The starting design is a 93-residue minibinder that lays its second and third helices against a helix and neighbouring loops of its target, bacterial Fe2+ transport system protein A. The structures and binding effects described here are all computed, not measured.

Target: MAHAERQCDDCPALIDEECKVNGMVTLSSYRPGETGTIAQVCGNPEFRLRMMEMGFIRGTQVKVVKFAPLSDPIEFLIKGYHVTLRRDQANNIIMNQPEKAA

Starting binder: MKEVKKEIRKLIKFFKDNGYKQLTNKTEEFLEILKEIKDLDEAEKILKRYVKASEKNFEIEKDKNSKKAEKDFKEMKKRHKKILNKLKKLKNQ

Co-folded model of the target and the binder:
Amino acid sequence: MAHAERQCDDCPALIDEECKVNGMVTLSSYRPGETGTIAQVCGNPEFRLRMMEMGFIRGTQVKVVKFAPLSDPIEFLIKGYHVTLRRDQANNIIMNQPEKAA
Amino acid sequence: MKEVKKEIRKLIKFFKDNGYKQLTNKTEEFLEILKEIKDLDEAEKILKRYVKASEKNFEIEKDKNSKKAEKDFKEMKKRHKKILNKLKKLKNQ
């Protein structure tokens, strides 16, 4: 029951109690070349465990490398290796604001 | 399950006290996942997955040449085994 199912554009509204964050940006909204730091991983326990195993945890930097030809799945660079996630998976990964504006 | 979570919190403190930021964050995330699991068989399964990932994470190029790093790795494995044993005992009750 993520707010992504409510068709929130680029930002999930409220996901669940542990992911209750207004105006947050998900990893799925990032475009090739963009980098950010993970704030929180949402979703069911199996999904979160898989993300944890791959290094998608709070405080880890992730870069979008490219979209597949149909814009899904998405290839990411994390901790020096490449990982692919589908957009619906990346939509459960909440991102902090990047520190590039200062 | 309180005893298992207590041991995991001790492991988090161990990682914090020794400067293992990624392992701290990973273990904190695992604890949050574990809090949502009611089925002890599932809890044991995910604990084993966490242990495997955590030990692999430690072995990434983080200074296996250091006597301190080797000591910390042994301590981490000991704590992992303790947590696994406590959950196994709880599962068999």
């Amino acid at each position: 029951m993520a707010h992504a199912e409510r068709q929130c554009d680029d930002c999930p509204a409220l996901i669940d109690e542990e992911c209750k964050v207004n105006g947050m940006v998900t990893l799925s909204s990032y475009r090739p070349g963009e980098t950010g730091t993970i704030a929180q991983v949402c979703g069911n326990p199996e999904f979160r465990l898989r993300m944890m195993e791959m290094g998608f945890i709070r405080g880890t930097q992730v870069k979008v490398v490219k979209f597949a030809p149909l814009s899904d799945p998405i290839e990411f660079l994390i901790k020096g290796y490449h990982v692919t996630l589908r957009r619906d998976q990346a939509n459960n990964i909440i991102m902090n604001q990047p520190e590039k504006a200062a | 399950m309180k005893e298992v979570k207590k041991e995991i919190r001790k492991l988090i403190k161990f990682f914090k006290d020794n400067g293992y930021k990624q392992l701290t964050n990973k273990t904190e995330e695992f604890l949050e996942i574990l809090k949502e699991i009611k089925d002890l068989d599932e809890a044991e399964k995910i604990l084993k997955r966490y242990v495997k990932a955590s030990e692999k994470n430690f072995e990434i190029e983080k200074d296996k040449n250091s006597k301190k790093a080797e000591k910390d790795f042994k301590e981490m494995k000991k704590r992992h085994k303790k947590i696994l044993n406590k959950l196994k005992k709880l599962k068999n009750q």

The binder's F30, I33, I37, I46 and Y50 cover a hydrophobic strip formed by the target's P45, L49 and M52. Salt bridges surround it: binder E28 to target R58, binder E36 to target R48, and binder R49 to target E46 and E53. The binder's N25 hydrogen-bonds to target R58, and its Q22 to target K79. Each trial mutates the incumbent, the best binder so far.

Swapped into the starting design, I37L+Y50Q is predicted to impair binding severely. In the binder's loop, leucine meets target P45 as isoleucine did, but on helix 3 glutamine only grazes target M52, where tyrosine rested. The hydrogen bonds from binder Q22 and N25 also go. Losing the ring is a plausible cause, though the mutations are not separated.

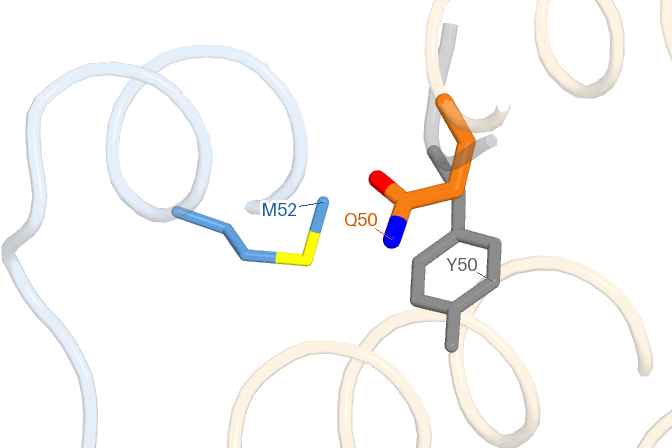
Y50Q beside target M52, with the old side chain in gray, the new one in orange and the target in blue. In every panel, a dashed line is a polar contact in that particular model; the text goes by what most predictions agree on, which may be fewer bonds.

F30W+E32D leaves the binder a far weaker one in the prediction, with no reliable placement on the target. On helix 2, F30 lies against target L49 and M52, while E32 hardly reaches target R48. Tryptophan may be too bulky here, but there is no trustworthy complex in which to check.

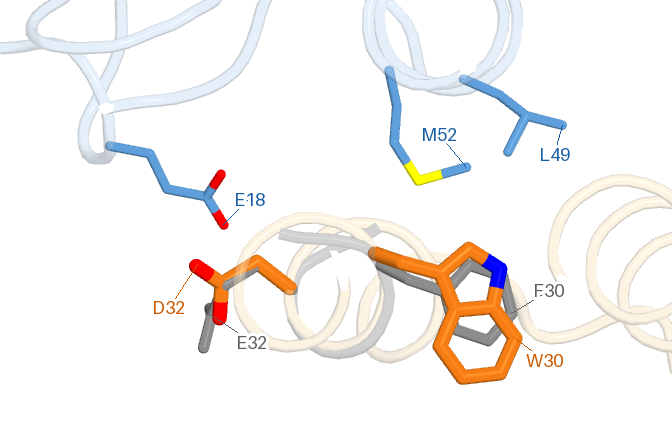
F30W+E32D laid onto the earlier design's pose, with target E18, L49 and M52.

When I46F is applied, binding should strengthen. Isoleucine on the binder's helix 3 touches only target L49, whereas phenylalanine spreads across target P45, E46 and L49. The longer side chain presumably buries more of the target helix. This variant becomes the incumbent.

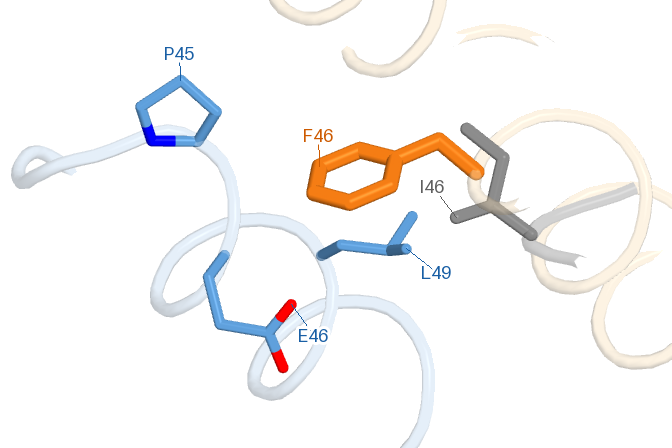
I46F with target P45, E46 and L49.

The E29N+E36D variant is likely to bind much less avidly than the incumbent, in which both of these helix 2 glutamates pair with target R48. D36 keeps its salt bridge, but neutral N29 merely brushes target M52, I57 and R58, and binder N25 loses a hydrogen bond to that arginine. The missing charge may matter, though the shorter reach at 36 could contribute.

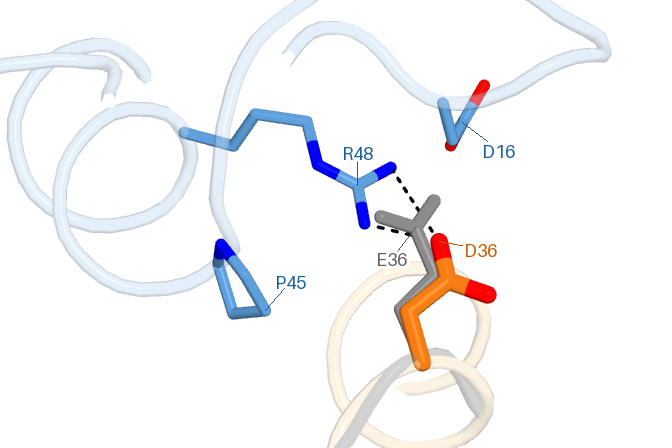
E36D with target D16, P45 and R48, the old binder laid onto the new pose.

Should the binder carry I33L+F46H, its predicted affinity falls sharply, and no dependable pose emerges. In the incumbent, binder I33 sits against target P45, R48 and L49, sharing the proline and leucine with binder F46. A polar imidazole may suit that greasy surface poorly, but this trial alone cannot clear the leucine.

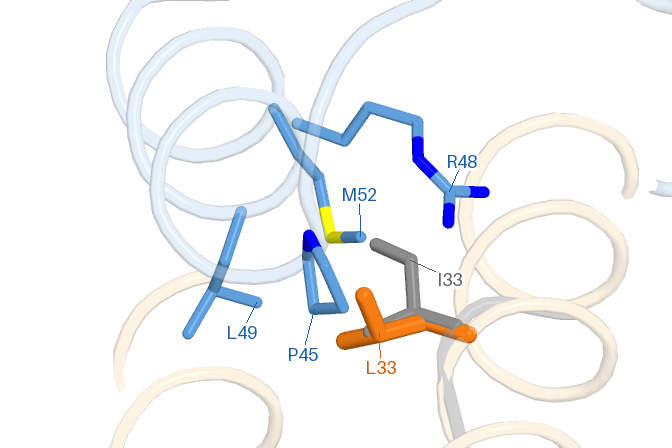
I33L laid onto the earlier design's pose, with target P45, R48, L49 and M52.

With Y50F, modelled binding goes down a long way. Phenylalanine actually makes better contact with target M52 than the incumbent's tyrosine, which only skims it. Elsewhere, binder F30 comes off that methionine, and target R58 loses a hydrogen bond from binder N25 and its salt bridge to binder E28. The contacts do not explain why removing a hydroxyl has such distant effects.

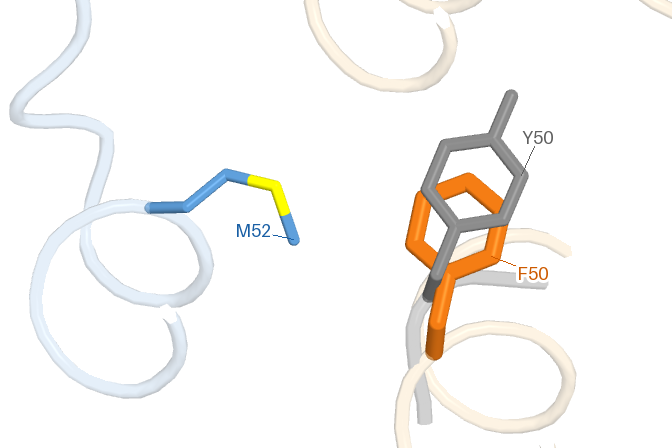
Y50F beside target M52.

Swapped into the incumbent, K26A+E29D is predicted to boost binding. On helix 2, alanine gives up the lysine's hydrogen bond to the backbone of target M52 but still nestles against target M52 and I57. The acid at 29 switches partners from target R48 to R58. Binder N25 gains a backbone hydrogen bond to R58, binder E36 settles against target P45, and binder N57 meets target I57. Shorter side chains may let the helix seat better, and dropping a lysine may help near a basic patch, but the credit belongs to the pair. Both are carried forward.

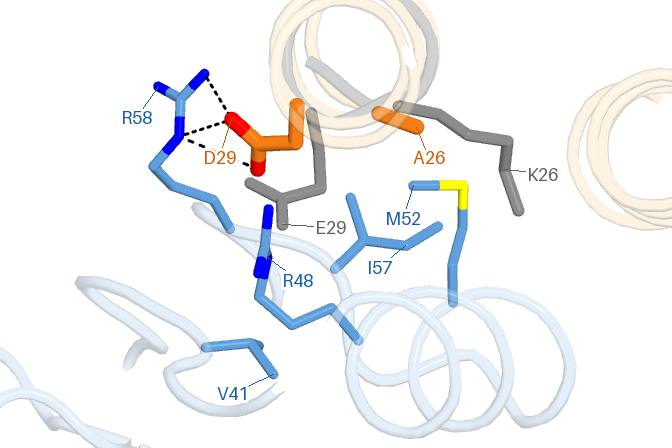
K26A+E29D with target V41, R48, M52, I57 and R58.

F30A yields what is expected to be a weaker binder. The phenylalanine covers target L49 and M52, while alanine scarcely reaches the methionine. Binder I33 also loses target L49, and binder F46 loses target P45 and E46, suggesting that the ring holds its neighbours in place as well.

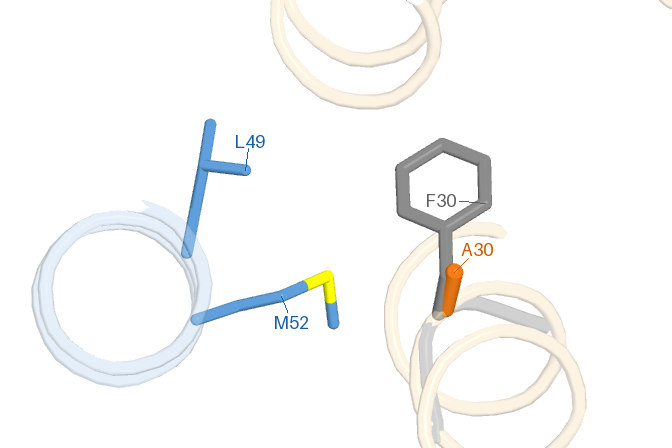
F30A with target L49 and M52.

When A26V is applied, predicted binding persists essentially unchanged. Valine touches target M52 and I57, just as alanine does. Binder Q22 regains its hydrogen bond to target K79, while binder Y50 and N57 slip off their partners. There seems to be room for more bulk but no net reward, so alanine stays.

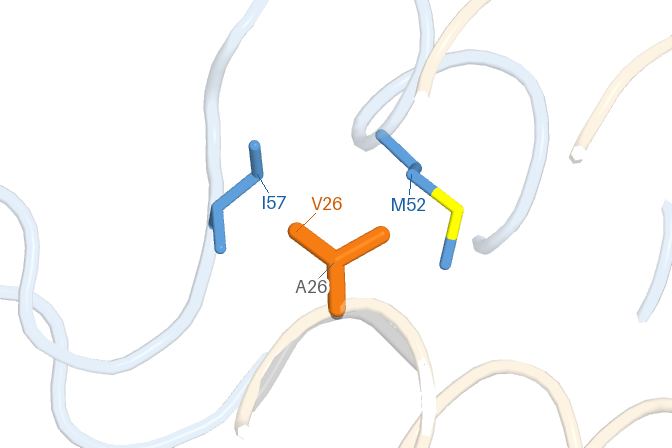
A26V with target M52 and I57.

The N57I variant is likely to bind about as well as the incumbent. Either side chain on the binder's helix 3 leans on the target's I57. Pairing isoleucines looks attractive, but binder A26, F30 and Y50 each give up a hydrophobic contact, which may cancel any benefit. The asparagine is kept.

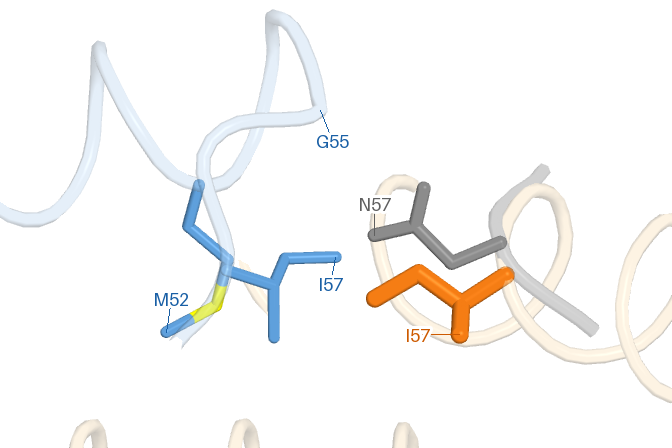
Binder N57I with target M52, G55 and I57.

Should the binder carry I33L+F46M, its computed affinity holds steady. Leucine keeps the contacts with target P45, R48 and L49, methionine keeps those with target P45, E46 and L49, and binder I37 now reaches the proline too. The incumbent stands. Since leucine is tolerated here, histidine becomes the likelier culprit in I33L+F46H, although the background has since changed.

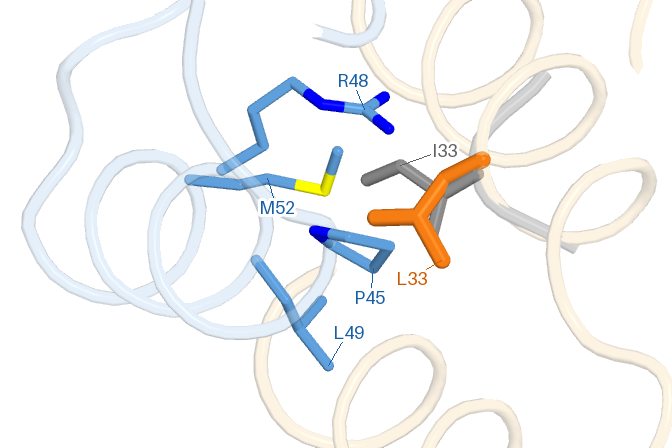
I33L with target P45, R48, L49 and M52.

With I33E+A53H, predicted binding drops steeply, and the binder finds no credible position. Glutamate puts a charge where isoleucine lay against target P45, R48 and L49, and histidine adds bulk where the binder's small A53 meets target E53. Either change could spoil the fit.

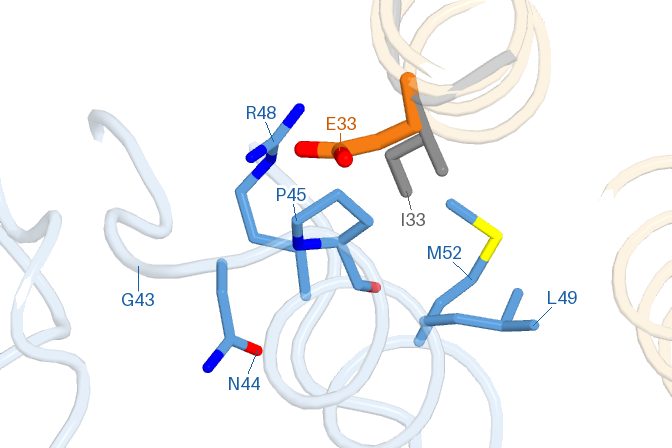
I33E laid onto the earlier design's pose, with target G43, N44, P45, R48, L49 and M52.

Swapped into the incumbent, D29Y is expected to impair binding badly. Tyrosine lies against target V41, R48 and M52 and hydrogen-bonds to the backbone of R48, which looks promising. However, the salt bridge to target R58 is gone, as are binder N25's backbone hydrogen bond to it, binder A26's contact with target M52 and binder N57's with target I57. Together with the E29N pair, this suggests that an acid here is worth more than added surface.

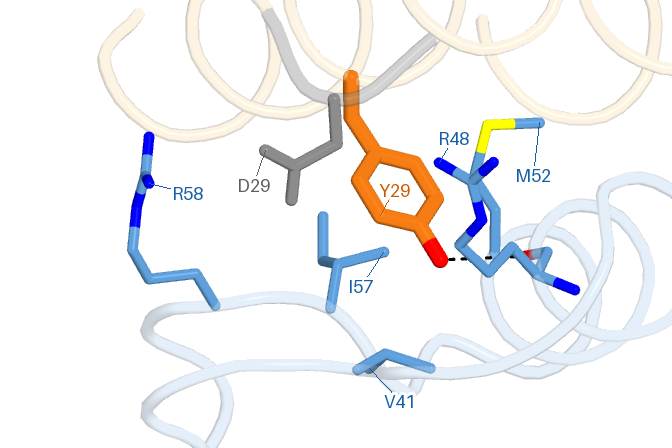
D29Y with target V41, R48, M52, I57 and R58.

I33T+R49N leaves the binder weaker in the model. Threonine keeps target P45 and hydrogen-bonds to target R48, but lets go of target L49, as does binder F30. Asparagine at binder position 49 still touches that leucine but forfeits the arginine's salt bridges to target E46 and E53. Hydrophobic cover and charge pairing shrink together, so their shares of the loss are unknown.

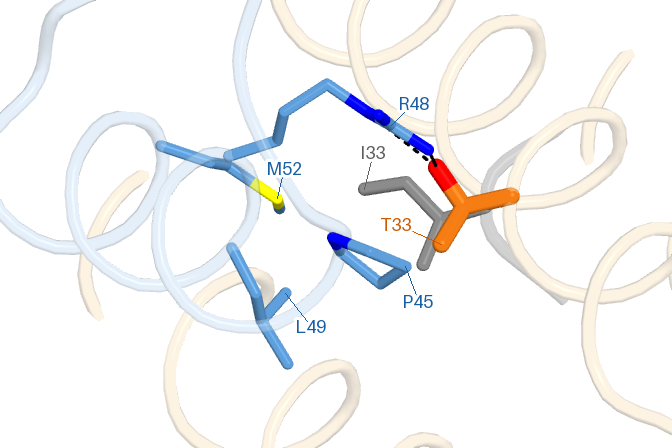
I33T with target P45, R48, L49 and M52.

When E32N is applied, binding should stay much as it is. Both glutamate and asparagine sit at the fringe of the interface, in only glancing contact with target R48, so this charge apparently contributes little. The incumbent is retained. The result also makes tryptophan the stronger suspect in F30W+E32D, though aspartate itself is untested alone.

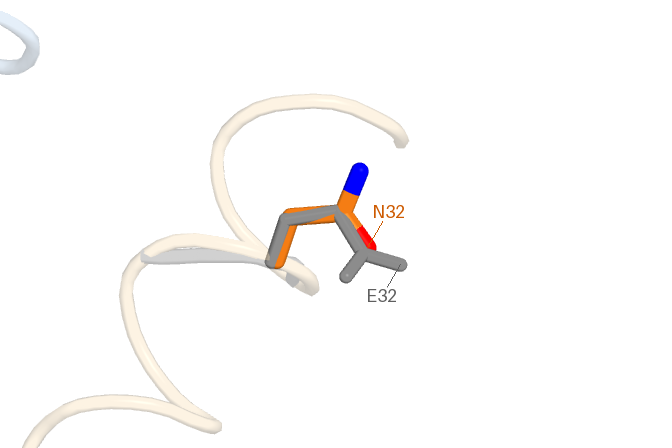
E32N, with no target residue close enough to be drawn.

The A26I variant is likely to bind about as avidly as the incumbent and does not replace it. Like valine, isoleucine keeps the contacts with target M52 and I57 while binder Y50 and N57 lose theirs. Extra bulk here seems to trade one contact for another.

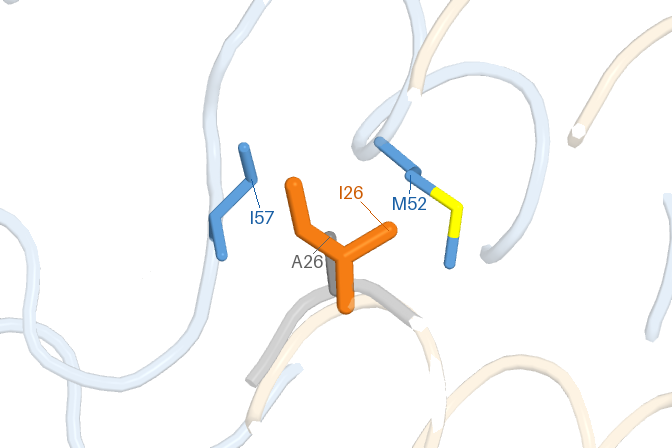
A26I with target M52 and I57.

Should the binder carry F46M alone, its predicted affinity remains level. Methionine spans target P45, E46 and L49 as phenylalanine does, and binder I37 again picks up the proline. The position appears to need nonpolar reach more than aromaticity. Phenylalanine stays.

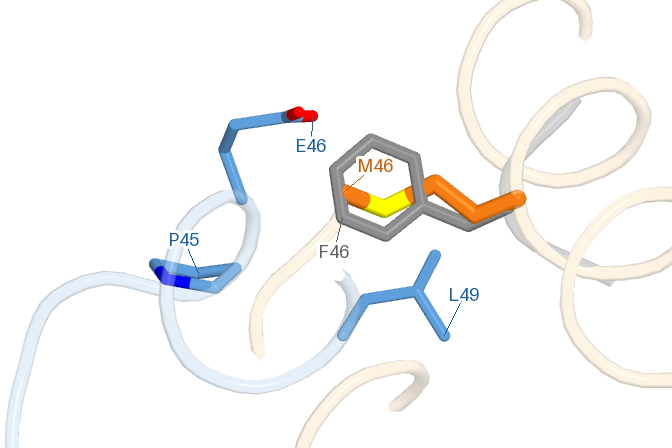
F46M with target P45, E46 and L49.

With I60H, computed binding stays put. Further along the binder's helix 3, histidine rests against target K79 and Y81 just as isoleucine does. This edge of the site is probably exposed enough to accept a polar ring, and the incumbent is unchanged.

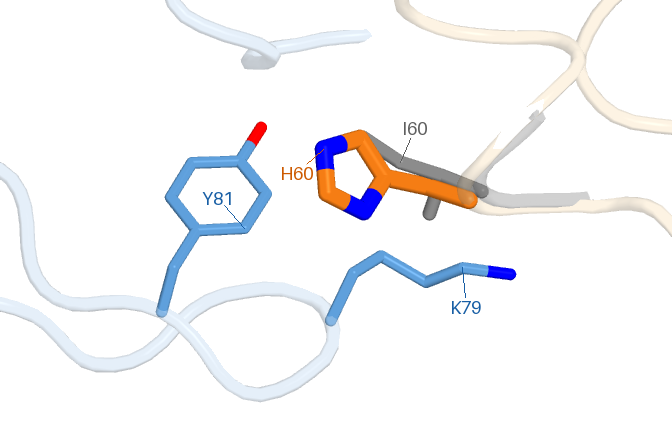
I60H with target K79 and Y81.

The best design overall is therefore the starting binder with K26A+E29D+I46F. It is predicted to bind far better than the start, with a confidently modelled interface.

Final binder: MKEVKKEIRKLIKFFKDNGYKQLTNATEDFLEILKEIKDLDEAEKFLKRYVKASEKNFEIEKDKNSKKAEKDFKEMKKRHKKILNKLKKLKNQ

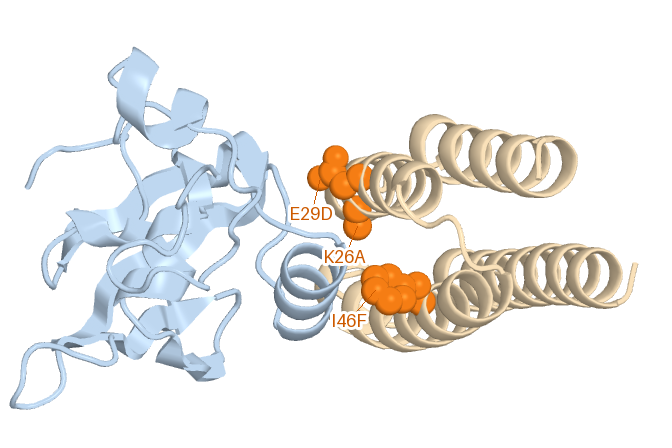
The whole final complex, with the target in pale blue, the binder in pale orange and the side chains that differ from the start as orange spheres.

For this target, the predictions favor a binder that covers the target's P45, L49 and M52 with well-fitted hydrophobic side chains: phenylalanine at binder position 30, isoleucine or leucine at 33, and phenylalanine or methionine at 46. Tyrosine is preferred at 50, for reasons the contacts leave unclear. Alanine suffices at 26, where valine and isoleucine do about as well, and positions 32, 57 and 60 accept the substitutions tried.

Around that core, the favored designs match the target's charges. Binder N25, E28 and D29 gather around target R58, binder E36 pairs with target R48, and binder R49 bridges target E46 and E53. The predictions argue against shrinking binder F30, removing the hydroxyl of Y50 or exchanging the acid at 29 for an aromatic ring. Less certainly, because these came in paired mutations, they also disfavor tryptophan at 30, polar residues at 33 or 46, histidine at 53 and loss of the arginine at 49.